Interviewer: The starting design is a 63-residue minibinder against a bacterial DUF1064 domain-containing protein.

The target is: MTTQFFRPRGRPKHKFGAIPCERDGKKFPSQLERRYYDKLQILQKAGEVLFFLRQIPFDLPGKVRYVCDFQVFYANGEIGFIDTKGKDTALSQTKRKMVEDLYPITIEIVSKV

The binder starts as: MKLLGIEASDEEIRAAMKEHMLAELGATDEEFEIGYPVISKSPSFFSKMMFMLEAYLIRKANQ

Predicted structure:
């Protein structure tokens, strides 16, 4: 059935941050994560980032695992740990707090690129 | 320097770090070669990687 109902023009059927996508043969669960990946590639080309890694596992007590979206190796010798959160669950927040308690790291939460 | 409470040489630490970064973290050989000279000069950065490395080694030993 075709309808000409007055819908807001151009409204997507799902949230931008939750739209799965691909880049460089890699799948991203959201456009937010893909956009941050693109930002890191720009910073790497500019020489600010040496390289970065994706999907970094942290094992937690009880055979629980937290996966951080990016680990970034900066040219100044610093490491960044970035998690992009278009939607964050109570479980995910709890896991992240456990990682920060057990490891001498701080995970940066990115909600916009 | 100590690894899991056992004295380890710089070369032993480097080898263990390389294994962890390549096998678990998905780094390429080239990425490790670029990164390790930088991270080995940064004590706070290196100590973060040591915690991850030791967790990895414990898991591997329990397999």

How does it sit?

Designer: Structures and effects on binding alike are computational judgments from a modelled interface, not measurements. Binder helix 3 covers a largely hydrophobic surface: M52 rests on target F58, F81 and Y103, F45 on target F73 and G77 through I79, and K48 on target P104 and I105. Binder R59 forms a salt bridge with target D59. Helix 2 lies against target L50, F51 and F73, while helix 1 and the following loop reach target L53, I56, P57 and F73.

Interviewer: What happens with A27L/E31R?

Designer: Predicted affinity is lower. In the binder's loop, leucine keeps alanine's contact with target L53 and adds target F51. On helix 2, arginine stays against target F51 and reaches target Q44, but binder E24 leaves target P57. Either the added bulk or the charge reversal could be responsible.

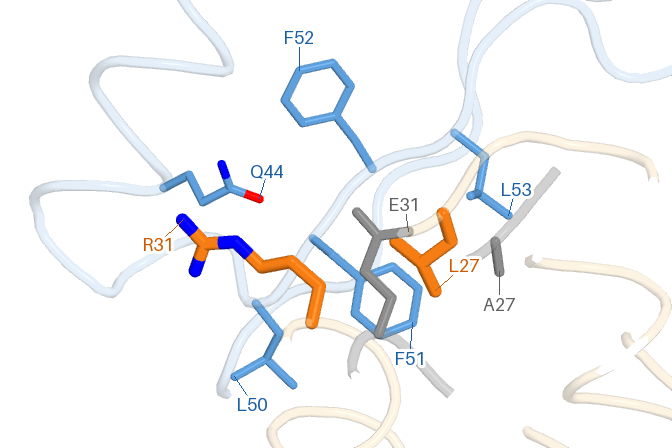
A27L/E31R near target Q44, F51 and L53, with old side chains gray, new ones orange and target residues blue. These views use one predicted model apiece and draw its polar contacts as dashes; the text follows the consensus of the predictions, so the two can differ.

Interviewer: And S42D?

Designer: The calculation disfavors it. This loop position only grazes target G77 as serine or aspartate, and binder M21 loses contact with target F73. The new charge finds no evident partner, though the local contacts explain little.

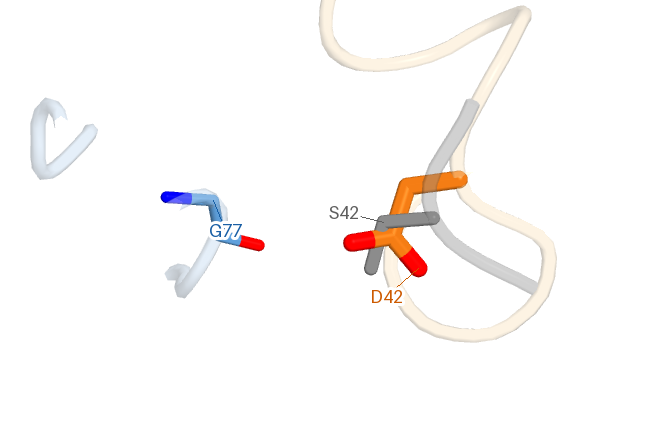
S42D beside target G77.

Interviewer: What about A55F, on helix 3?

Designer: It is predicted to diminish binding. Phenylalanine meets target Y103, as alanine already does. Elsewhere, binder V38 gains target G77 and binder M21 loses target F73, suggesting that the ring shifts the fit without finding another partner.

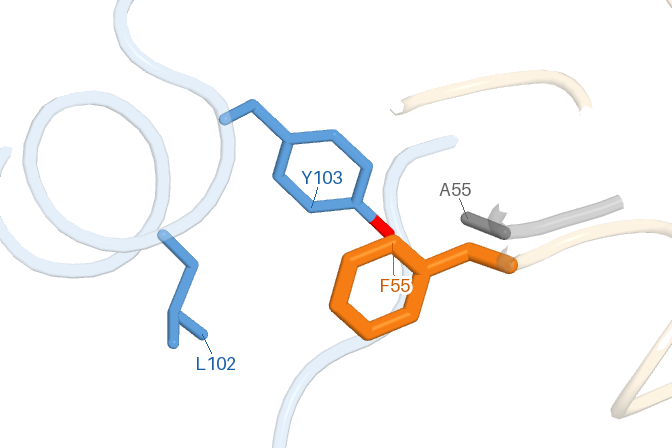
A55F with target L102 and Y103.

Interviewer: How does G35R/F45Y fare?

Designer: It is predicted to be severely damaging. Originally, G35 on helix 2 skims target F51, and F45 covers the patch around target I79. The variant cannot be placed reliably, so its contacts are unknown. Arginine may crowd the space glycine leaves, but the edits cannot be separated.

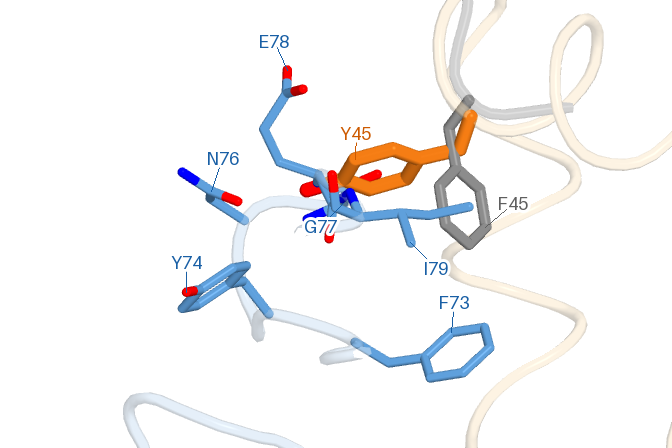
F45Y, with the variant laid onto the earlier pose, near target F73, G77, E78 and I79.

Interviewer: What comes of M21F/E31I/I34L?

Designer: Predicted affinity is much lower. On helix 1, residue 21 trades target F73 for L53. On helix 2, residue 31 leaves target F51 and only brushes L53, while residue 34 loses target L50. Binder K48 also moves from target I105 to I79. The added hydrophobicity seems to come with a poorer match in shape.

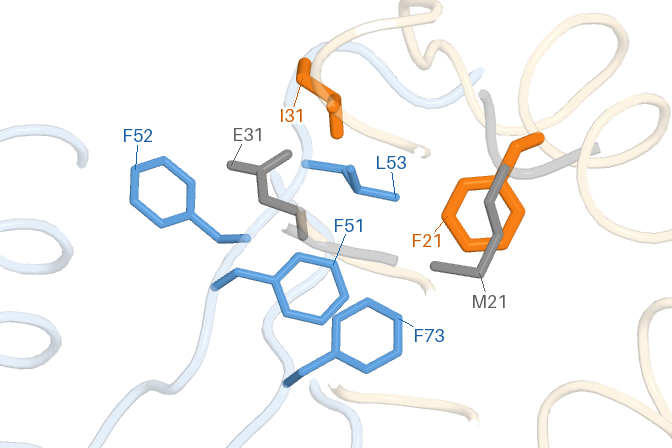
M21F/E31I among target F51, L53 and F73.

Interviewer: And G35V/M49S?

Designer: This variant is predicted to destabilize the complex greatly, and no dependable binding arrangement emerges. Valine puts a branched side chain where glycine lies near target F51, while serine removes the helix 3 methionine that rests on target I79. Crowding and lost hydrophobic contact are both plausible causes.

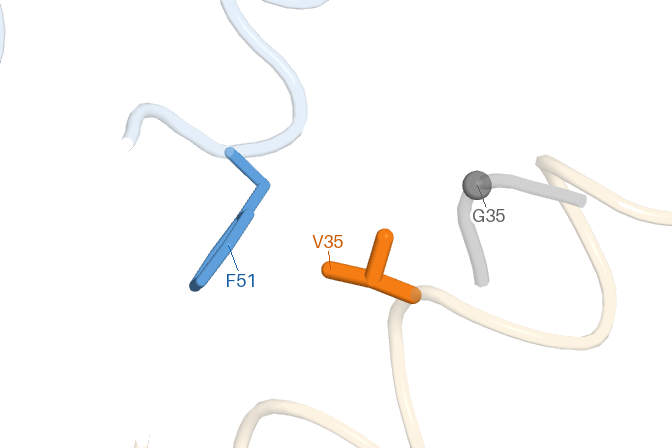
G35V next to target F51.

Interviewer: What does F46M do?

Designer: It is predicted to boost binding, and it replaces the start as the incumbent, the design that subsequent edits build on. Neither side chain at this helix 3 position touches the target consistently, and binder M21 and V38 lose target F73 and L50, respectively. The contacts do not explain the gain.

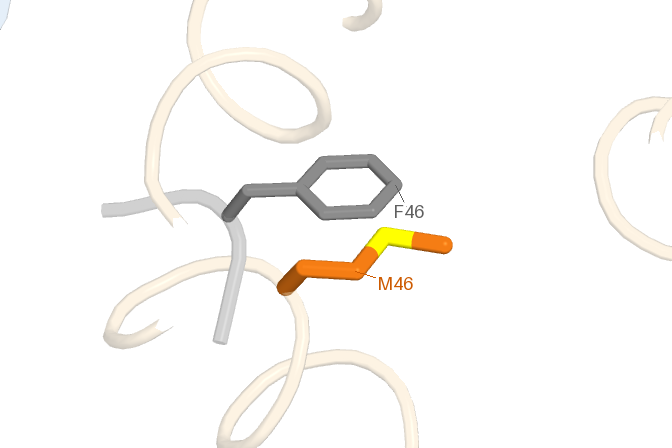
F46M, with no target residue close enough to be drawn.

Interviewer: How about A55Y?

Designer: Predicted affinity is lower. In the incumbent, alanine only skims target D59 and Y103, whereas tyrosine lies against Y103. With phenylalanine also disfavored, this position appears to suit a small side chain better than a ring.

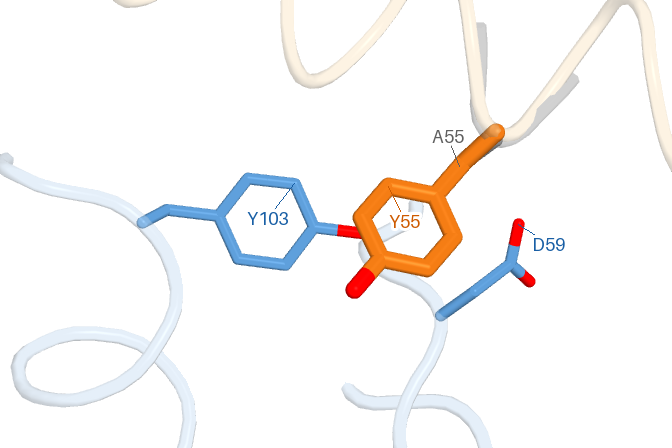
A55Y near target D59 and Y103.

Interviewer: What is the call on E24K/L25F?

Designer: It is strongly disfavored by the calculation. The incumbent's E24, on helix 1, forms a salt bridge with target R65. Lysine pairs with target D59 instead, and binder R59 loses its own bridge to that aspartate. In the loop, phenylalanine extends leucine's contact with target I56 to L53, P57 and Q71. The rearranged charges look the likelier cause, though neither edit is isolated.

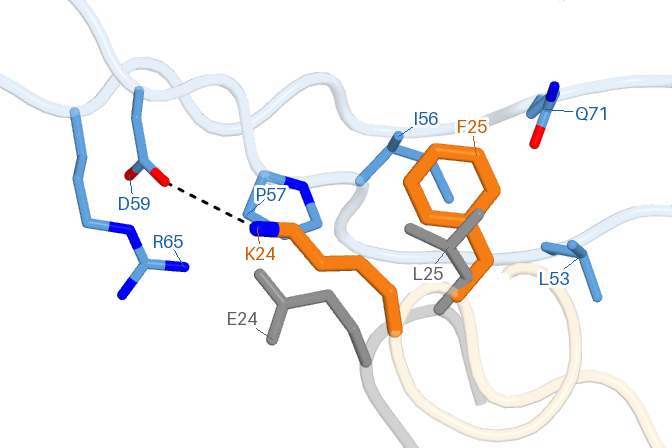
E24K/L25F with target L53, I56, P57, D59, R65 and Q71.

Interviewer: And Y56K/R59N?

Designer: That pair is predicted to diminish binding sharply. On helix 3, Y56 lightly touches target D59 and R59 bridges to it, but neither replacement holds a steady contact. Binder E24 and F45 also lose target P57 and E78, respectively. Asparagine is shorter than arginine and neutral, so the missing bridge probably contributes.

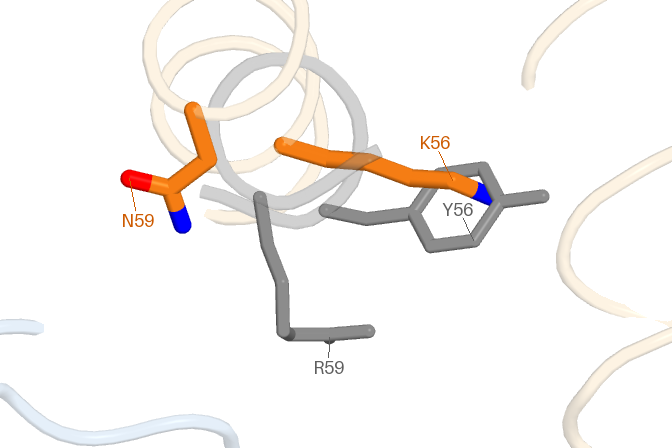
Y56K/R59N, with the old binder laid onto the new pose and no target residue near enough to be drawn.

Interviewer: Where does E24V/E31D land?

Designer: It is predicted to destabilize the complex. Valine keeps the contact with target P57 but cannot bridge to target R65. Aspartate preserves the charge at binder position 31 and its contact with target F51, while the binder's own F51 gains target L102. Losing the acid at 24 is the more obvious suspect.

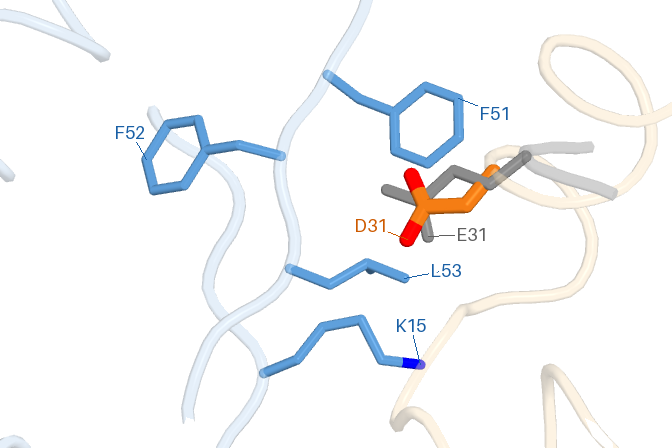
E31D near target K15, F51 and L53.

Interviewer: What about E24K/Y56F?

Designer: Predicted affinity is far lower. Lysine still touches target P57, but now places a positive charge near target R65, where glutamate offers a salt bridge. Phenylalanine loses tyrosine's faint contact with target D59. Repulsion plausibly adds to the cost of the lost bridge.

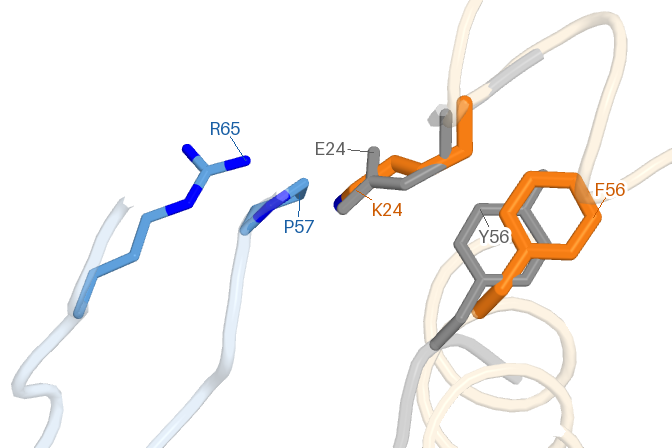
E24K/Y56F with target P57 and R65.

Interviewer: And E24T/E31L?

Designer: The calculation disfavors it heavily, and the binder's placement is too uncertain to read contacts. The edits remove two acids, one against target P57 and R65, the other against target F51. This fits a preference for glutamate at binder position 24, although each replacement there comes with another edit.

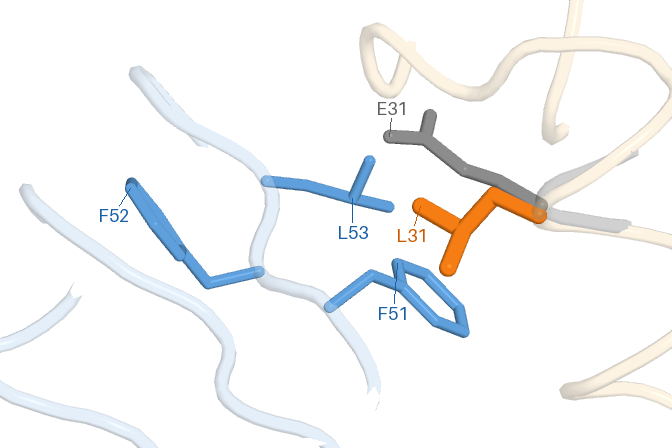
E31L, with the variant laid onto the earlier pose, near target F51, F52 and L53.

Interviewer: How does F51H/Y56W do?

Designer: It is predicted to stabilize the complex, and both edits join F46M in the incumbent. On helix 3, binder F51 rests on target Y103 and P104. Histidine gives up the proline but stays against the tyrosine and hydrogen-bonds to its backbone. Tryptophan, like the tyrosine it replaces, only brushes target D59. A polar ring may suit the target loop around Y103, but either edit could supply the gain.

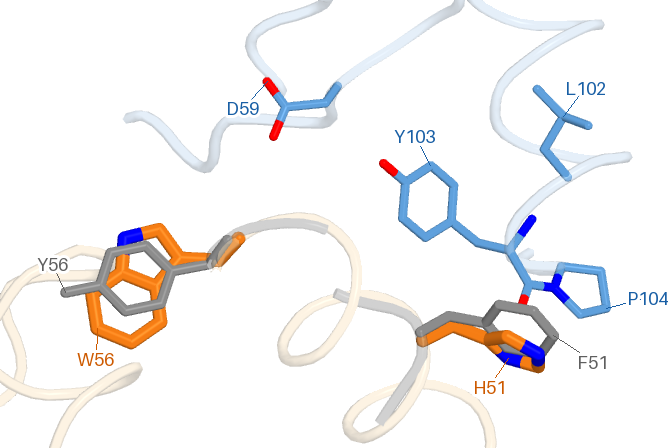
F51H/Y56W near target D59, L102, Y103 and P104.

Interviewer: What happens with L25F/E31D/F45N?

Designer: Predicted affinity is higher, so all three are carried forward. Where leucine meets only target I56, phenylalanine spans target L53, I56, P57 and Q71. Aspartate stays on target F51. Asparagine gives up target E78, keeps I79 and hydrogen-bonds to the backbone of G77.

Elsewhere, binder M21, H51 and M52 gain target F73, P104 and I105, respectively, while H51 loses its backbone hydrogen bond and binder E24 leaves target P57. Broader packing and the new polar contact may both help. L25F also appears in the disfavored E24K/L25F, which points further toward the lysine in that case.

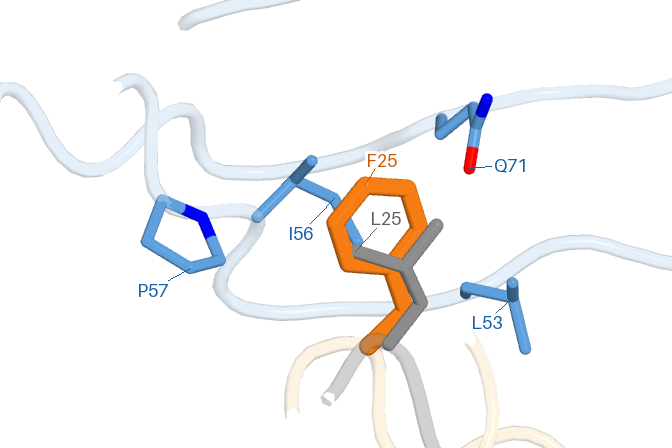
L25F with target L53, I56, P57 and Q71.

Interviewer: And G35A?

Designer: It is predicted to be tolerated, with essentially no change, so the incumbent keeps glycine. Alanine turns glancing contacts with target F51 and F73 into fuller packing. There seems to be room for a methyl group, without a reward for adding it.

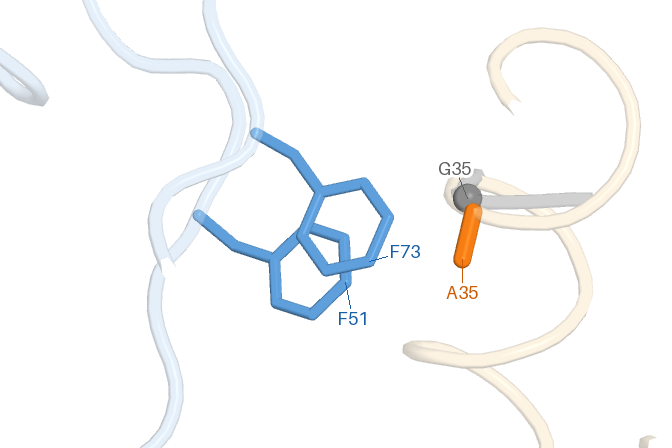
G35A beside target F51 and F73.

Interviewer: What about I34V/N45Y?

Designer: The variant is predicted to be damaging. Valine retains isoleucine's contacts with target L50 and F51. Tyrosine swaps the hydrogen bond to target G77 for bonds to target E78 and the I79 backbone. Binder H51 regains its backbone bond, but M21, H51 and M52 lose target F73, P104 and I105, respectively. The extra hydrogen bonds may not repay that lost packing.

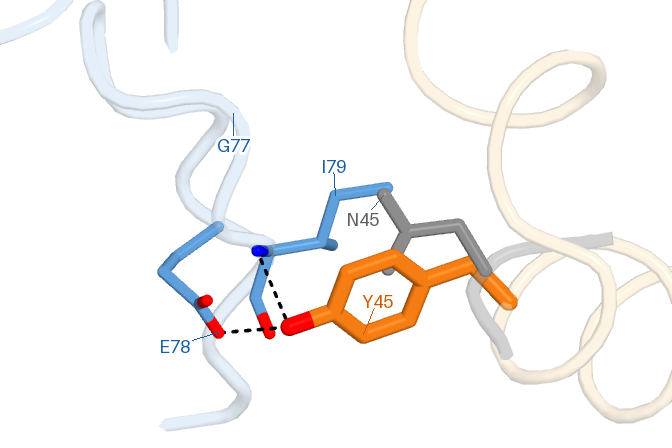
N45Y with target G77, E78 and I79.

Interviewer: How does M21F/F25Y/I39M fare?

Designer: Predicted affinity is lower. Binder F21 adds target F51 and L53 to F73, and residue 39 on helix 2 stays against target F73. Binder Y25 keeps most of phenylalanine's contacts but loses target Q71, and binder A27 leaves target L53. Contacts grow elsewhere, including binder M49 on target I79 and F81, so they offer no clear explanation.

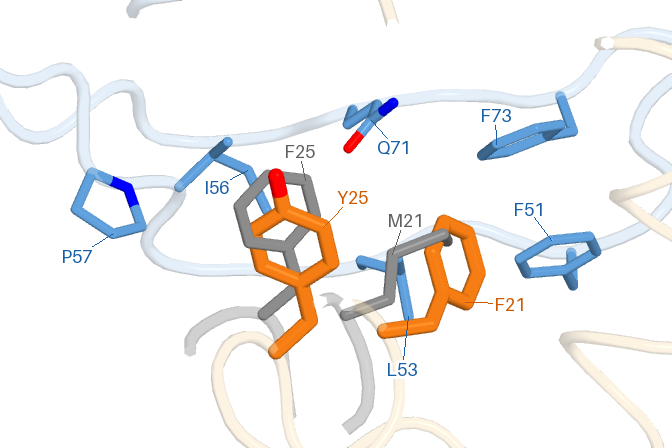
M21F/F25Y among target F51, L53, I56, P57, Q71 and F73.

Interviewer: Which design is best overall?

Designer: The incumbent carrying L25F/E31D/F45N/F46M/F51H/Y56W. Its predicted affinity is far higher than the start's, and its interface is modelled with confidence.

Its sequence is: MKLLGIEASDEEIRAAMKEHMLAEFGATDEDFEIGYPVISKSPSNMSKMMHMLEAWLIRKANQ

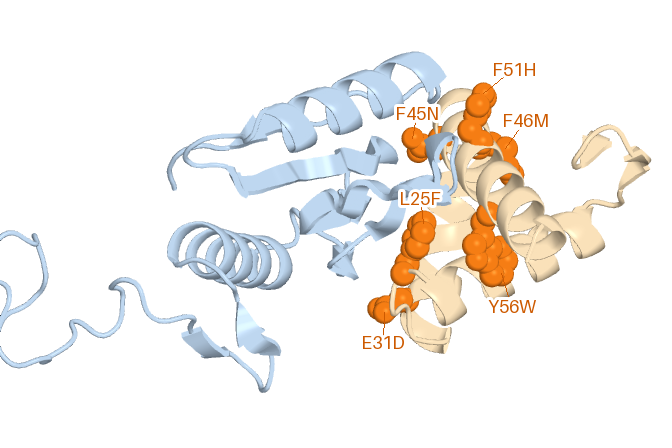
The whole final complex, with the target pale blue, the binder pale orange and side chains that differ from the start as orange spheres.

Interviewer: What does this target want from a binder?

Designer: The predictions favor hydrophobic coverage of its strands and the neighboring loop. Binder F25 lies across target L53, I56 and P57, binder I34 on target L50 and F51, and binder M21, V38 and I39 around target F73. Binder M52 covers target F58, F81, Y103 and I105, with binder K48 alongside on target P104 and I105.

Around that core, they favor complementary charges: glutamate at binder position 24 for target R65, and arginine at 59 for target D59. The best design also has an acid at 31, asparagine at 45 for the target G77 backbone, and histidine at 51 against target Y103. Support for these choices, as for F25 and W56, comes from combined edits. Binder M46 is favored on its own, despite making no steady target contact.

The predictions argue against aromatic rings at binder position 55 and aspartate at 42. Less directly, they disfavor removing or reversing the charge at 24, removing it at 59, and going larger than alanine at 35. Extra bulk and extra contacts are not enough to raise predicted affinity, and are best avoided where they disturb the existing packing or salt bridges.